A loop proline of bacterial dihydrofolate reductase marked the spot where both helices of a 63-residue minibinder met the enzyme. All structures described here were modelled, and every verdict on binding was a prediction drawn from those models, not a measurement.

Target sequence: MEIIVAVDENYGIGKDGDLLAHLSPDLKRLKAMTVGNIIVMGSKTYMSFPKRPLPDRENLIITHHPENYPGIKCFTGVGEFLEYSKTADKPIFVLGGGSIYEQLLPYCEKAHITKILHSFEADTFFPDLDNNPEWEKENEEEIVTGEKYPFKYVTYVRRKK

Starting binder sequence: SLADKRRRLAEAFRNFDAYVRDYRIMAGDPDEQGDDSVDDLSDAEKAELYGFVRDRVRAVLNQ

The predicted pose of the binder on its target:
Amino acid sequence: MEIIVAVDENYGIGKDGDLLAHLSPDLKRLKAMTVGNIIVMGSKTYMSFPKRPLPDRENLIITHHPENYPGIKCFTGVGEFLEYSKTADKPIFVLGGGSIYEQLLPYCEKAHITKILHSFEADTFFPDLDNNPEWEKENEEEIVTGEKYPFKYVTYVRRKK
Amino acid sequence: SLADKRRRLAEAFRNFDAYVRDYRIMAGDPDEQGDDSVDDLSDAEKAELYGFVRDRVRAVLNQ
């Protein structure tokens, strides 16, 4: 499984149930990576998208309230999702939120992190991979300018034994 | 507090253009330029997008 997340300078990911910033190039990149594949997220993250379900990809929700999402494949917990994931024949991307990232990170091999070069007030965070010995930076792209905040794409991979 | 609710409501309305762009990116053409216009959305698409904005406003008012 692979992580997709946008973080600020302090690994903040959200405030009051919304993203810290709306970066069109970042959302286009997320679309390009996930079309034709599988996405898994918590209910708050799913509800944060104006267009739902996200078209042309399999939308999976981890929620205690599957009755609120008719027609969408739901799991009542990470354990149930992990059993399902063993049979997946396509890449699975983890889209958050904070609790879902934390629970699924041990099962992920790659993390696509958008680092926003600004510090926001945040109430939800992603684990700091720069201080995690199990993870190493594989690639770091040039800073993208032109949006309200500069940002860069950084790819992390789980260290090999 | 009332001041906190007013701030969150103002932010929701300021984010409307971003919500339009996000909707257009996900619903349609991946090459669609960062246009935040609603003029070329169908009535069904407008209803979906405006419902999203309404629900966020309603959530702020109910907290």

That proline, Pro50, lay against the binder's Asp22 and Tyr23 from helix 1 and Phe52 from helix 2. Helix 1 also ran past the target's Asp18 and His22 to a helix bearing Leu27, Lys28 and Lys31. Each design changed the binder that ranked best at the time, called the current lead.

The first design, p.Pro30Leu/p.Phe52Val, replaced a loop proline that grazed target Lys31 and the ring that rested on target Ser48, Phe49 and Pro50. It was expected to reduce affinity greatly. No reliable bound model emerged, so contacts could not explain the loss or assign it to either change.

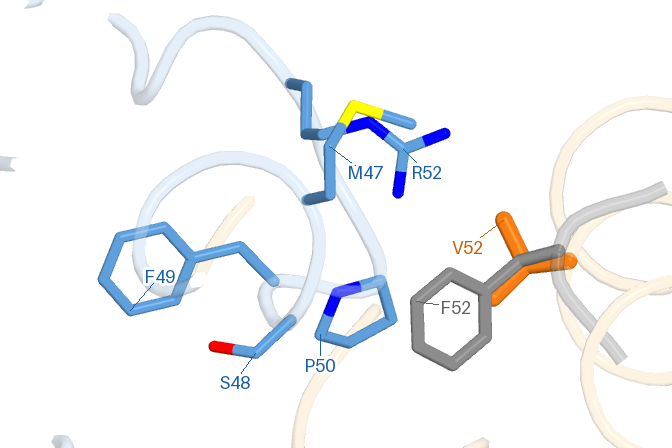
The p.Phe52Val change near target Ser48, Phe49 and Pro50, with the old side chain gray, the new one orange and target residues blue. Each close-up shows one of several predicted models, with close polar atoms joined by dashes; the description keeps to bonds found in a majority of the models.

In p.Arg8Ala/p.Ile25Asn, both changes fell in helix 1. Arg8 had only brushed target Asp16, whereas Ile25 lay against target Ser24, Leu27 and Lys28 and made a backbone hydrogen bond to Lys31. A large reduction in affinity was predicted, and the binder could not be placed with confidence. A polar amide may have been a poor partner for Leu27, though its effect was not isolated.

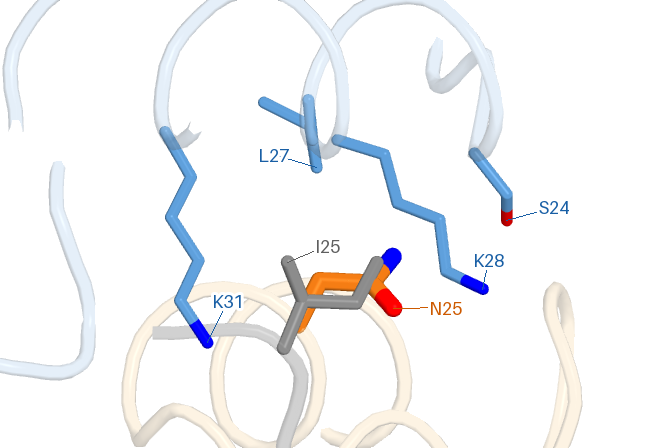
The p.Ile25Asn change among target Ser24, Leu27, Lys28 and Lys31.

The design p.Pro30Glu/p.Glu48Phe altered the proline near target Lys31 and the helix 2 glutamate that formed a salt bridge with target Lys51. The pair was expected to reduce affinity sharply. Phenylalanine could not have kept that charge pairing, but without a trustworthy model of the complex the cause stayed open.

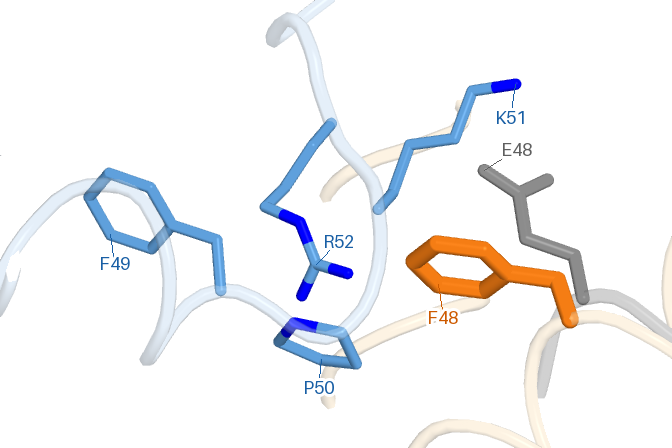
The p.Glu48Phe change beside target Pro50, Lys51 and Arg52.

Neither helix 1 residue replaced in p.Glu11Arg/p.Ala12Ile had made lasting contact with the target. Together the changes were expected to enhance affinity greatly, and this design became the current lead. Arg11 lay against target Lys15, while Ile12 stayed out of contact. Elsewhere, binder Arg8 settled against target Asp16, binder Asn15 hydrogen-bonded to target Asp18, and binder Pro30 met target Lys31, although binder Arg56 lost its salt bridge to Asp18. Trading a negative charge for a positive one plausibly suited this aspartate-bearing loop, but Ile12 may also have contributed.

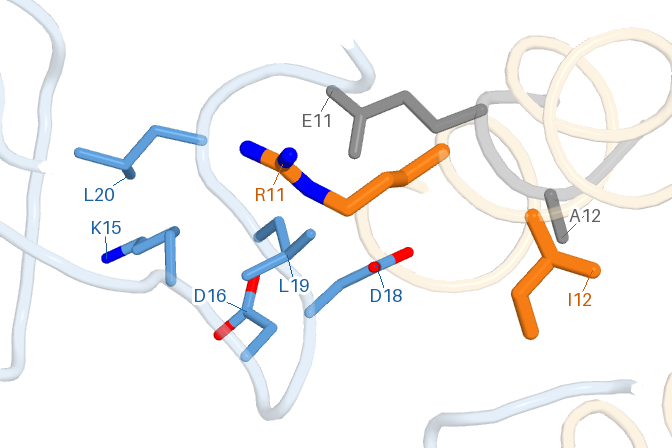
The p.Glu11Arg/p.Ala12Ile changes alongside target Lys15, Asp16 and Asp18.

With p.Gln33Asp/p.Phe52Gln, the changes fell on a loop residue that skimmed target Lys28 and on the ring covering target Ser48 through Pro50. Predicted affinity fell steeply. Asp33 formed a salt bridge with Lys28, and Gln52 touched Pro50 and hydrogen-bonded to target Arg52, leaving Ser48 and Phe49. Binder Arg56 moved from target Gly17 to Ser48, and binder Ala27 and Gly28 let go of target Lys51 and Lys31, respectively. The new polar contacts apparently did not make up for this wider rearrangement.

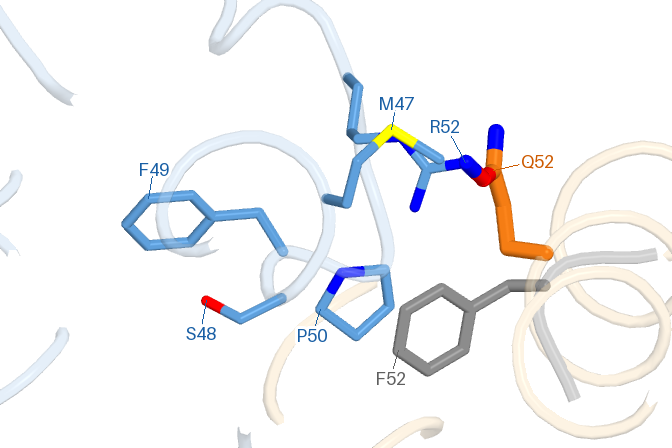
The p.Phe52Gln change with target Ser48, Phe49, Pro50 and Arg52.

The design p.Met26Leu/p.Gly34Ile exchanged a helix 1 methionine lodged among target Leu27, Lys31, Lys51 and Leu54, plus a loop glycine at the fringe of target Lys28. It was expected to enhance affinity, and both changes were carried forward. Leu26 traded Lys31 for target Phe49 and kept its other neighbours, while Ile34 remained peripheral. Binder Asp31 gained a salt bridge to Lys28, whereas binder Tyr19 left target Pro50, and binder Gly28 and Pro30 left Lys31. Branched leucine may have fitted this hydrophobic patch better, though replacing a flexible glycine could also have reshaped the loop.

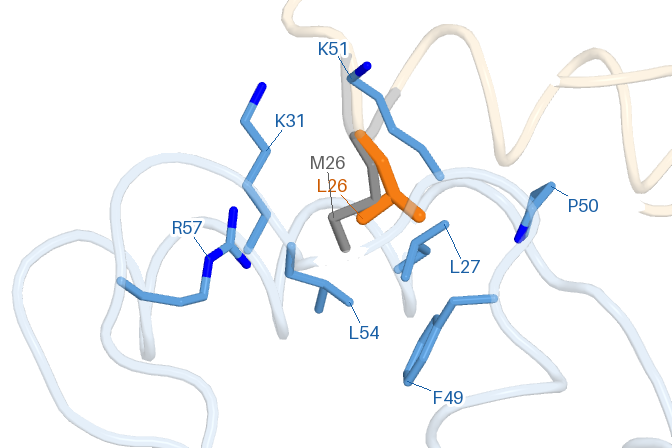
The p.Met26Leu change amid target Leu27, Phe49, Lys51 and Leu54.

In p.Ile25Leu/p.Phe52Glu, the outgoing isoleucine had touched the target helix around Leu27, and the phenylalanine had touched the loop around Pro50. The model predicted a severe reduction in affinity and gave no dependable bound arrangement. Different branching at position 25 or a charge beside the proline could have been responsible, but there were no contacts to settle the matter.

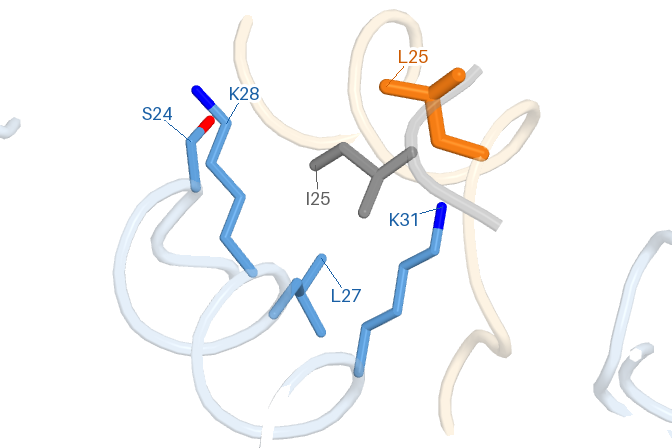
The p.Ile25Leu change next to target Ser24, Leu27, Lys28 and Lys31.

Larger aromatics entered with p.Asn15Tyr/p.Phe52Trp, in place of the asparagine bonded to target Asp18 and the ring over target Ser48, Phe49 and Pro50. They were expected to reduce affinity. Trp52 kept that packing and added hydrogen bonds to the backbone of target Met47 and Phe49, while Tyr15 leaned on target His22 instead of bonding to Asp18. Binder Tyr19 also lost its bond to Asp18, and binder Arg11 left target Lys15. Disturbance along helix 1 probably outweighed anything the tryptophan added.

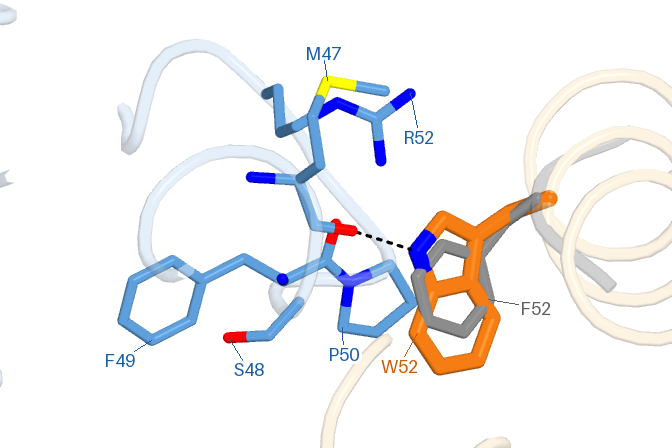
The p.Phe52Trp change by target Met47, Ser48, Phe49 and Pro50.

The design p.Asp22Asn/p.Tyr50Phe changed an aspartate that hydrogen-bonded to target His22 and touched Leu27 and Pro50, along with a helix 2 tyrosine lacking a steady target partner. Affinity was expected to stay about level, and the current lead was retained. Asn22 reproduced the aspartate's contacts and binder Phe50 stayed off the target, though binder Tyr19 slipped from His22. Hydrogen bonding and size therefore seemed more important than charge at position 22.

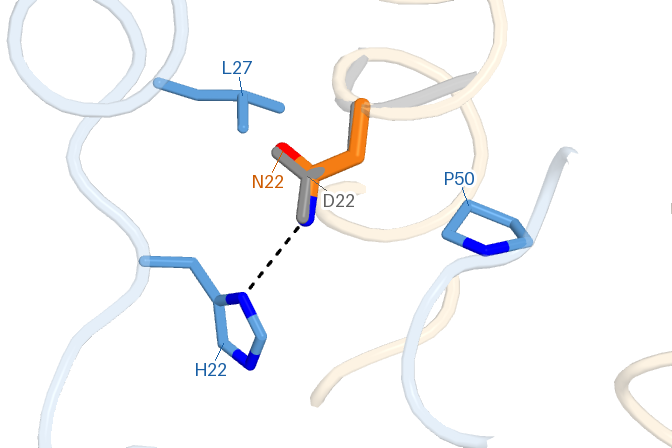
The p.Asp22Asn change with target His22, Leu27 and Pro50.

Before p.Arg7Glu/p.Glu48Phe, Arg7 in helix 1 had paired with target Asp16 while sitting near the like charge of Lys15, and Glu48 had paired with target Lys51. Reduced affinity was the prediction. Glu7 found no stable partner, Phe48 spread over target Pro50, Lys51 and Arg52, and binder Arg56 lost its bond to the backbone of target Gly17. An acid near Asp16, extra bulk at position 48, or both may have been unfavorable.

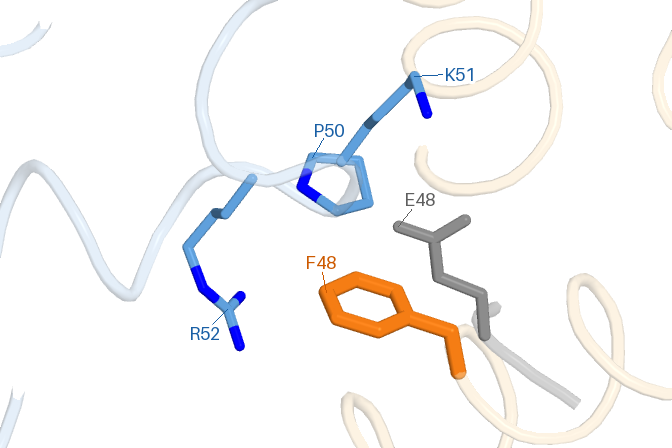
The p.Glu48Phe change facing target Pro50, Lys51 and Arg52.

Both changes in p.Tyr23Trp/p.Glu48Tyr bordered target Lys51: Tyr23 had rested on it and on Pro50, and Glu48 had supplied its salt bridge. This combination was expected to reduce affinity. Trp23 kept the same neighbours, and Tyr48 lay on them too, hydrogen-bonding to the backbone of target Pro50 and Arg52. The Lys51 salt bridge was gone, as was the one between binder Asp31 and target Lys28. An aromatic at position 48 again looked unhelpful, although Trp23 could have shared the blame.

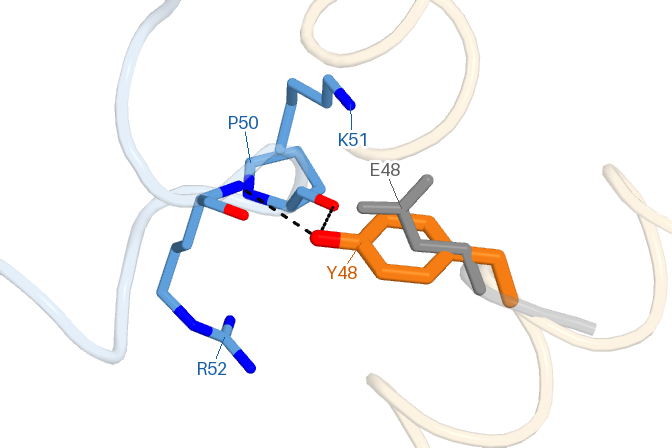
The p.Glu48Tyr change near target Pro50, Lys51 and Arg52.

The design p.Arg24Lys/p.Glu48Asp shortened a helix 1 residue with no regular target contact and the acid paired with target Lys51. Predicted affinity was essentially unchanged, so the current lead stood. Lys24 remained unengaged, and Asp48 only just reached target Pro50 and Lys51. The salt bridge thus appeared dispensable, which suggested that any cost of aromatics here came from their bulk or from removing the negative charge altogether.

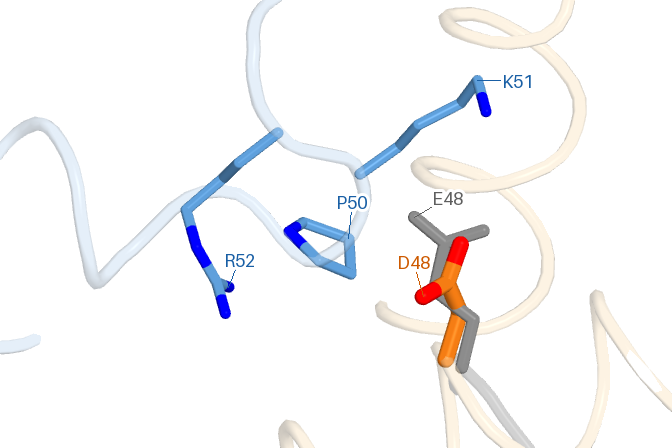
The p.Glu48Asp change beside target Pro50, Lys51 and Arg52.

In p.Glu48Asp/p.Phe52Leu, the partner of target Lys51 was changed together with the ring on target Ser48, Phe49 and Pro50. The design was expected to reduce affinity. Asp48 merely grazed Pro50, Leu52 held Ser48 and Pro50 but missed Phe49, and binder Arg56 picked up target Asp18 and the Ser48 backbone. Since Asp48 had been tolerated in the preceding design, a poorer fit of leucine on this loop was the likelier cause.

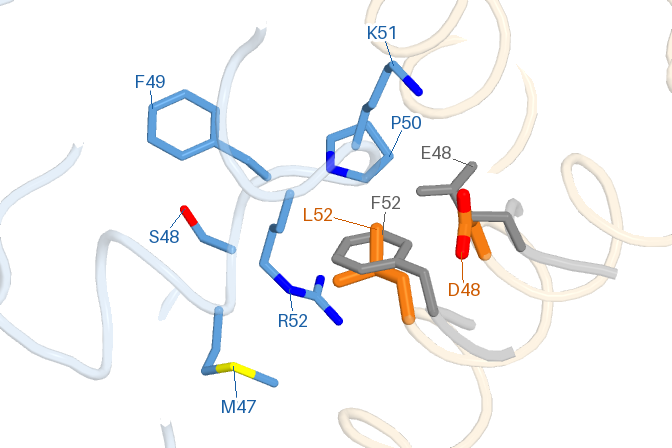
The p.Glu48Asp/p.Phe52Leu changes along target Met47 through Arg52.

The residues replaced in p.Arg24Lys/p.Asp29Phe, one in helix 1 and one in the following loop, had no persistent contact with the target. Enhanced affinity was predicted, making this design the current lead. Neither Lys24 nor Phe29 engaged the target, so contacts did not explain the gain. Lys24 had already appeared in a neutral design, which pointed tentatively to position 29.

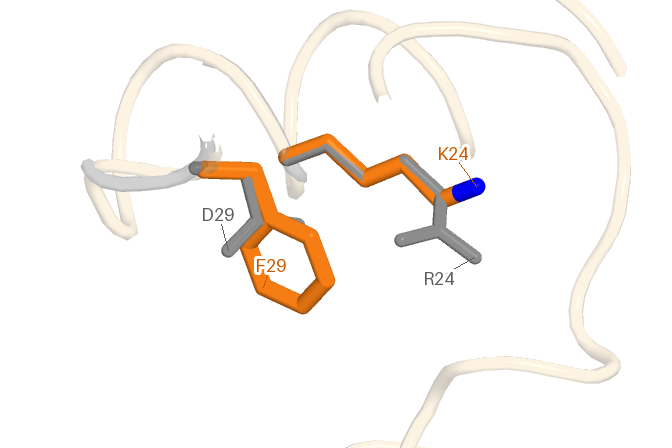
The p.Arg24Lys/p.Asp29Phe changes, with no target residue near enough to be drawn.

The design p.Arg11Met/p.Ile25Trp replaced the arginine lying against target Lys15 and the isoleucine seated on target Ser24, Leu27 and Lys28. It was expected to reduce affinity substantially. Met11 made no sustained contact, and Trp25 kept Leu27 and Lys28 but lost Ser24 and the backbone hydrogen bond to target Lys31. Binder Asn15 and Tyr19 both lost their bonds to target Asp18, although binder Arg56 paired with it and binder Leu26 reached target Pro50. The bulky indole, the missing charge, or both may have shifted helix 1.

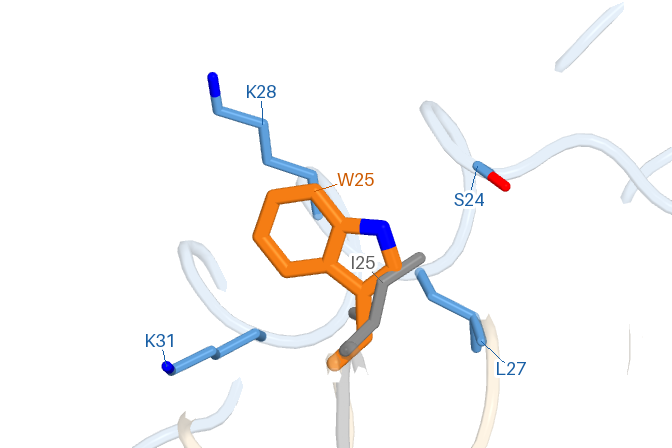
The p.Ile25Trp change among target Ser24, Leu27, Lys28 and Lys31.

With p.Ala27Tyr/p.Ile34Asp, the changes fell on a helix 1 alanine touching target Lys51 and a loop isoleucine that scarcely reached target Lys28. The prediction was for reduced affinity. Tyr27 still touched Lys51, and Asp34 gained a salt bridge to Lys28, so the contacts offered no clear reason for the decline.

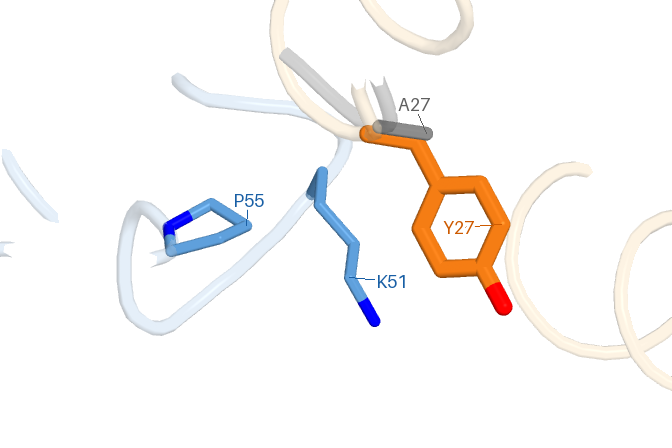
The p.Ala27Tyr change near target Lys51 and Pro55.

In p.Arg7Lys/p.Phe52Thr, the old arginine had paired with target Asp16 close to Lys15, and the old ring had covered target Ser48, Phe49 and Pro50. Little difference in affinity was expected, and neither change was kept. Lys7 only brushed target Glu121, while Thr52 sat against target Pro50 and Arg52. Binder Asp55 gained packing with target Met47 and a salt bridge to Arg52, and binder Tyr19 settled against target Asp18. These additions may have compensated for the missing ring, suggesting that the loop could be held in more than one way.

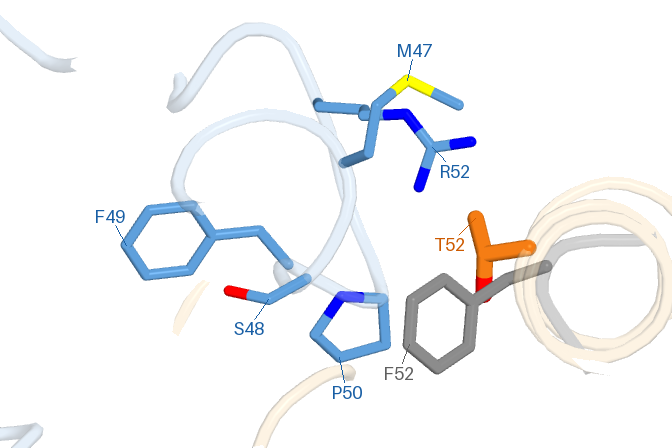
The p.Phe52Thr change with target Met47, Pro50 and Arg52.

The best design overall carried p.Glu11Arg/p.Ala12Ile/p.Arg24Lys/p.Met26Leu/p.Asp29Phe/p.Gly34Ile. Its interface was modelled with confidence, and the combined changes were expected to enhance affinity greatly over the start.

Final binder sequence: SLADKRRRLARIFRNFDAYVRDYKILAGFPDEQIDDSVDDLSDAEKAELYGFVRDRVRAVLNQ

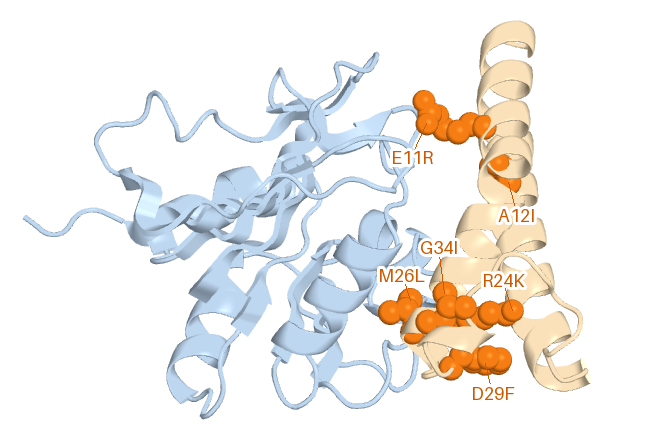
The whole final complex, with the target pale blue, the binder pale orange and side chains that differ from the start as orange spheres.

The predictions favored a binder whose first helix carried most of the interface. Arginines at positions 7, 8 and 11 faced the target's Lys15 and Asp16, while binder Asn15 and Tyr19 hydrogen-bonded to target Asp18. Position 22 accepted either aspartate or asparagine as a partner for target His22. Further along, the preferred side chains were Tyr23 against target Pro50, Ile25 on the target helix, Leu26 among target Leu27, Phe49 and Leu54, and a small Ala27 beside target Lys51. In the binder's loop, Asp31 paired with target Lys28. On helix 2, the predictions favored an acid of either length at position 48 and phenylalanine at 52, with threonine tolerated in one design where Asp55 also engaged the target.

Because changes came in pairs, the cautions were provisional. The predictions weighed against designs that replaced Ile25, put an aromatic at position 48, gave up the hydrogen bonds to target Asp18, or placed valine, leucine, glutamine, glutamate or tryptophan at position 52. Extra salt bridges to target Lys28 from positions 33 or 34 did not rescue their designs. Overall, the predictions favored keeping helix 1 seated, with polar contacts toward one end and medium-sized hydrophobic side chains at the other, over adding bulk at the interface.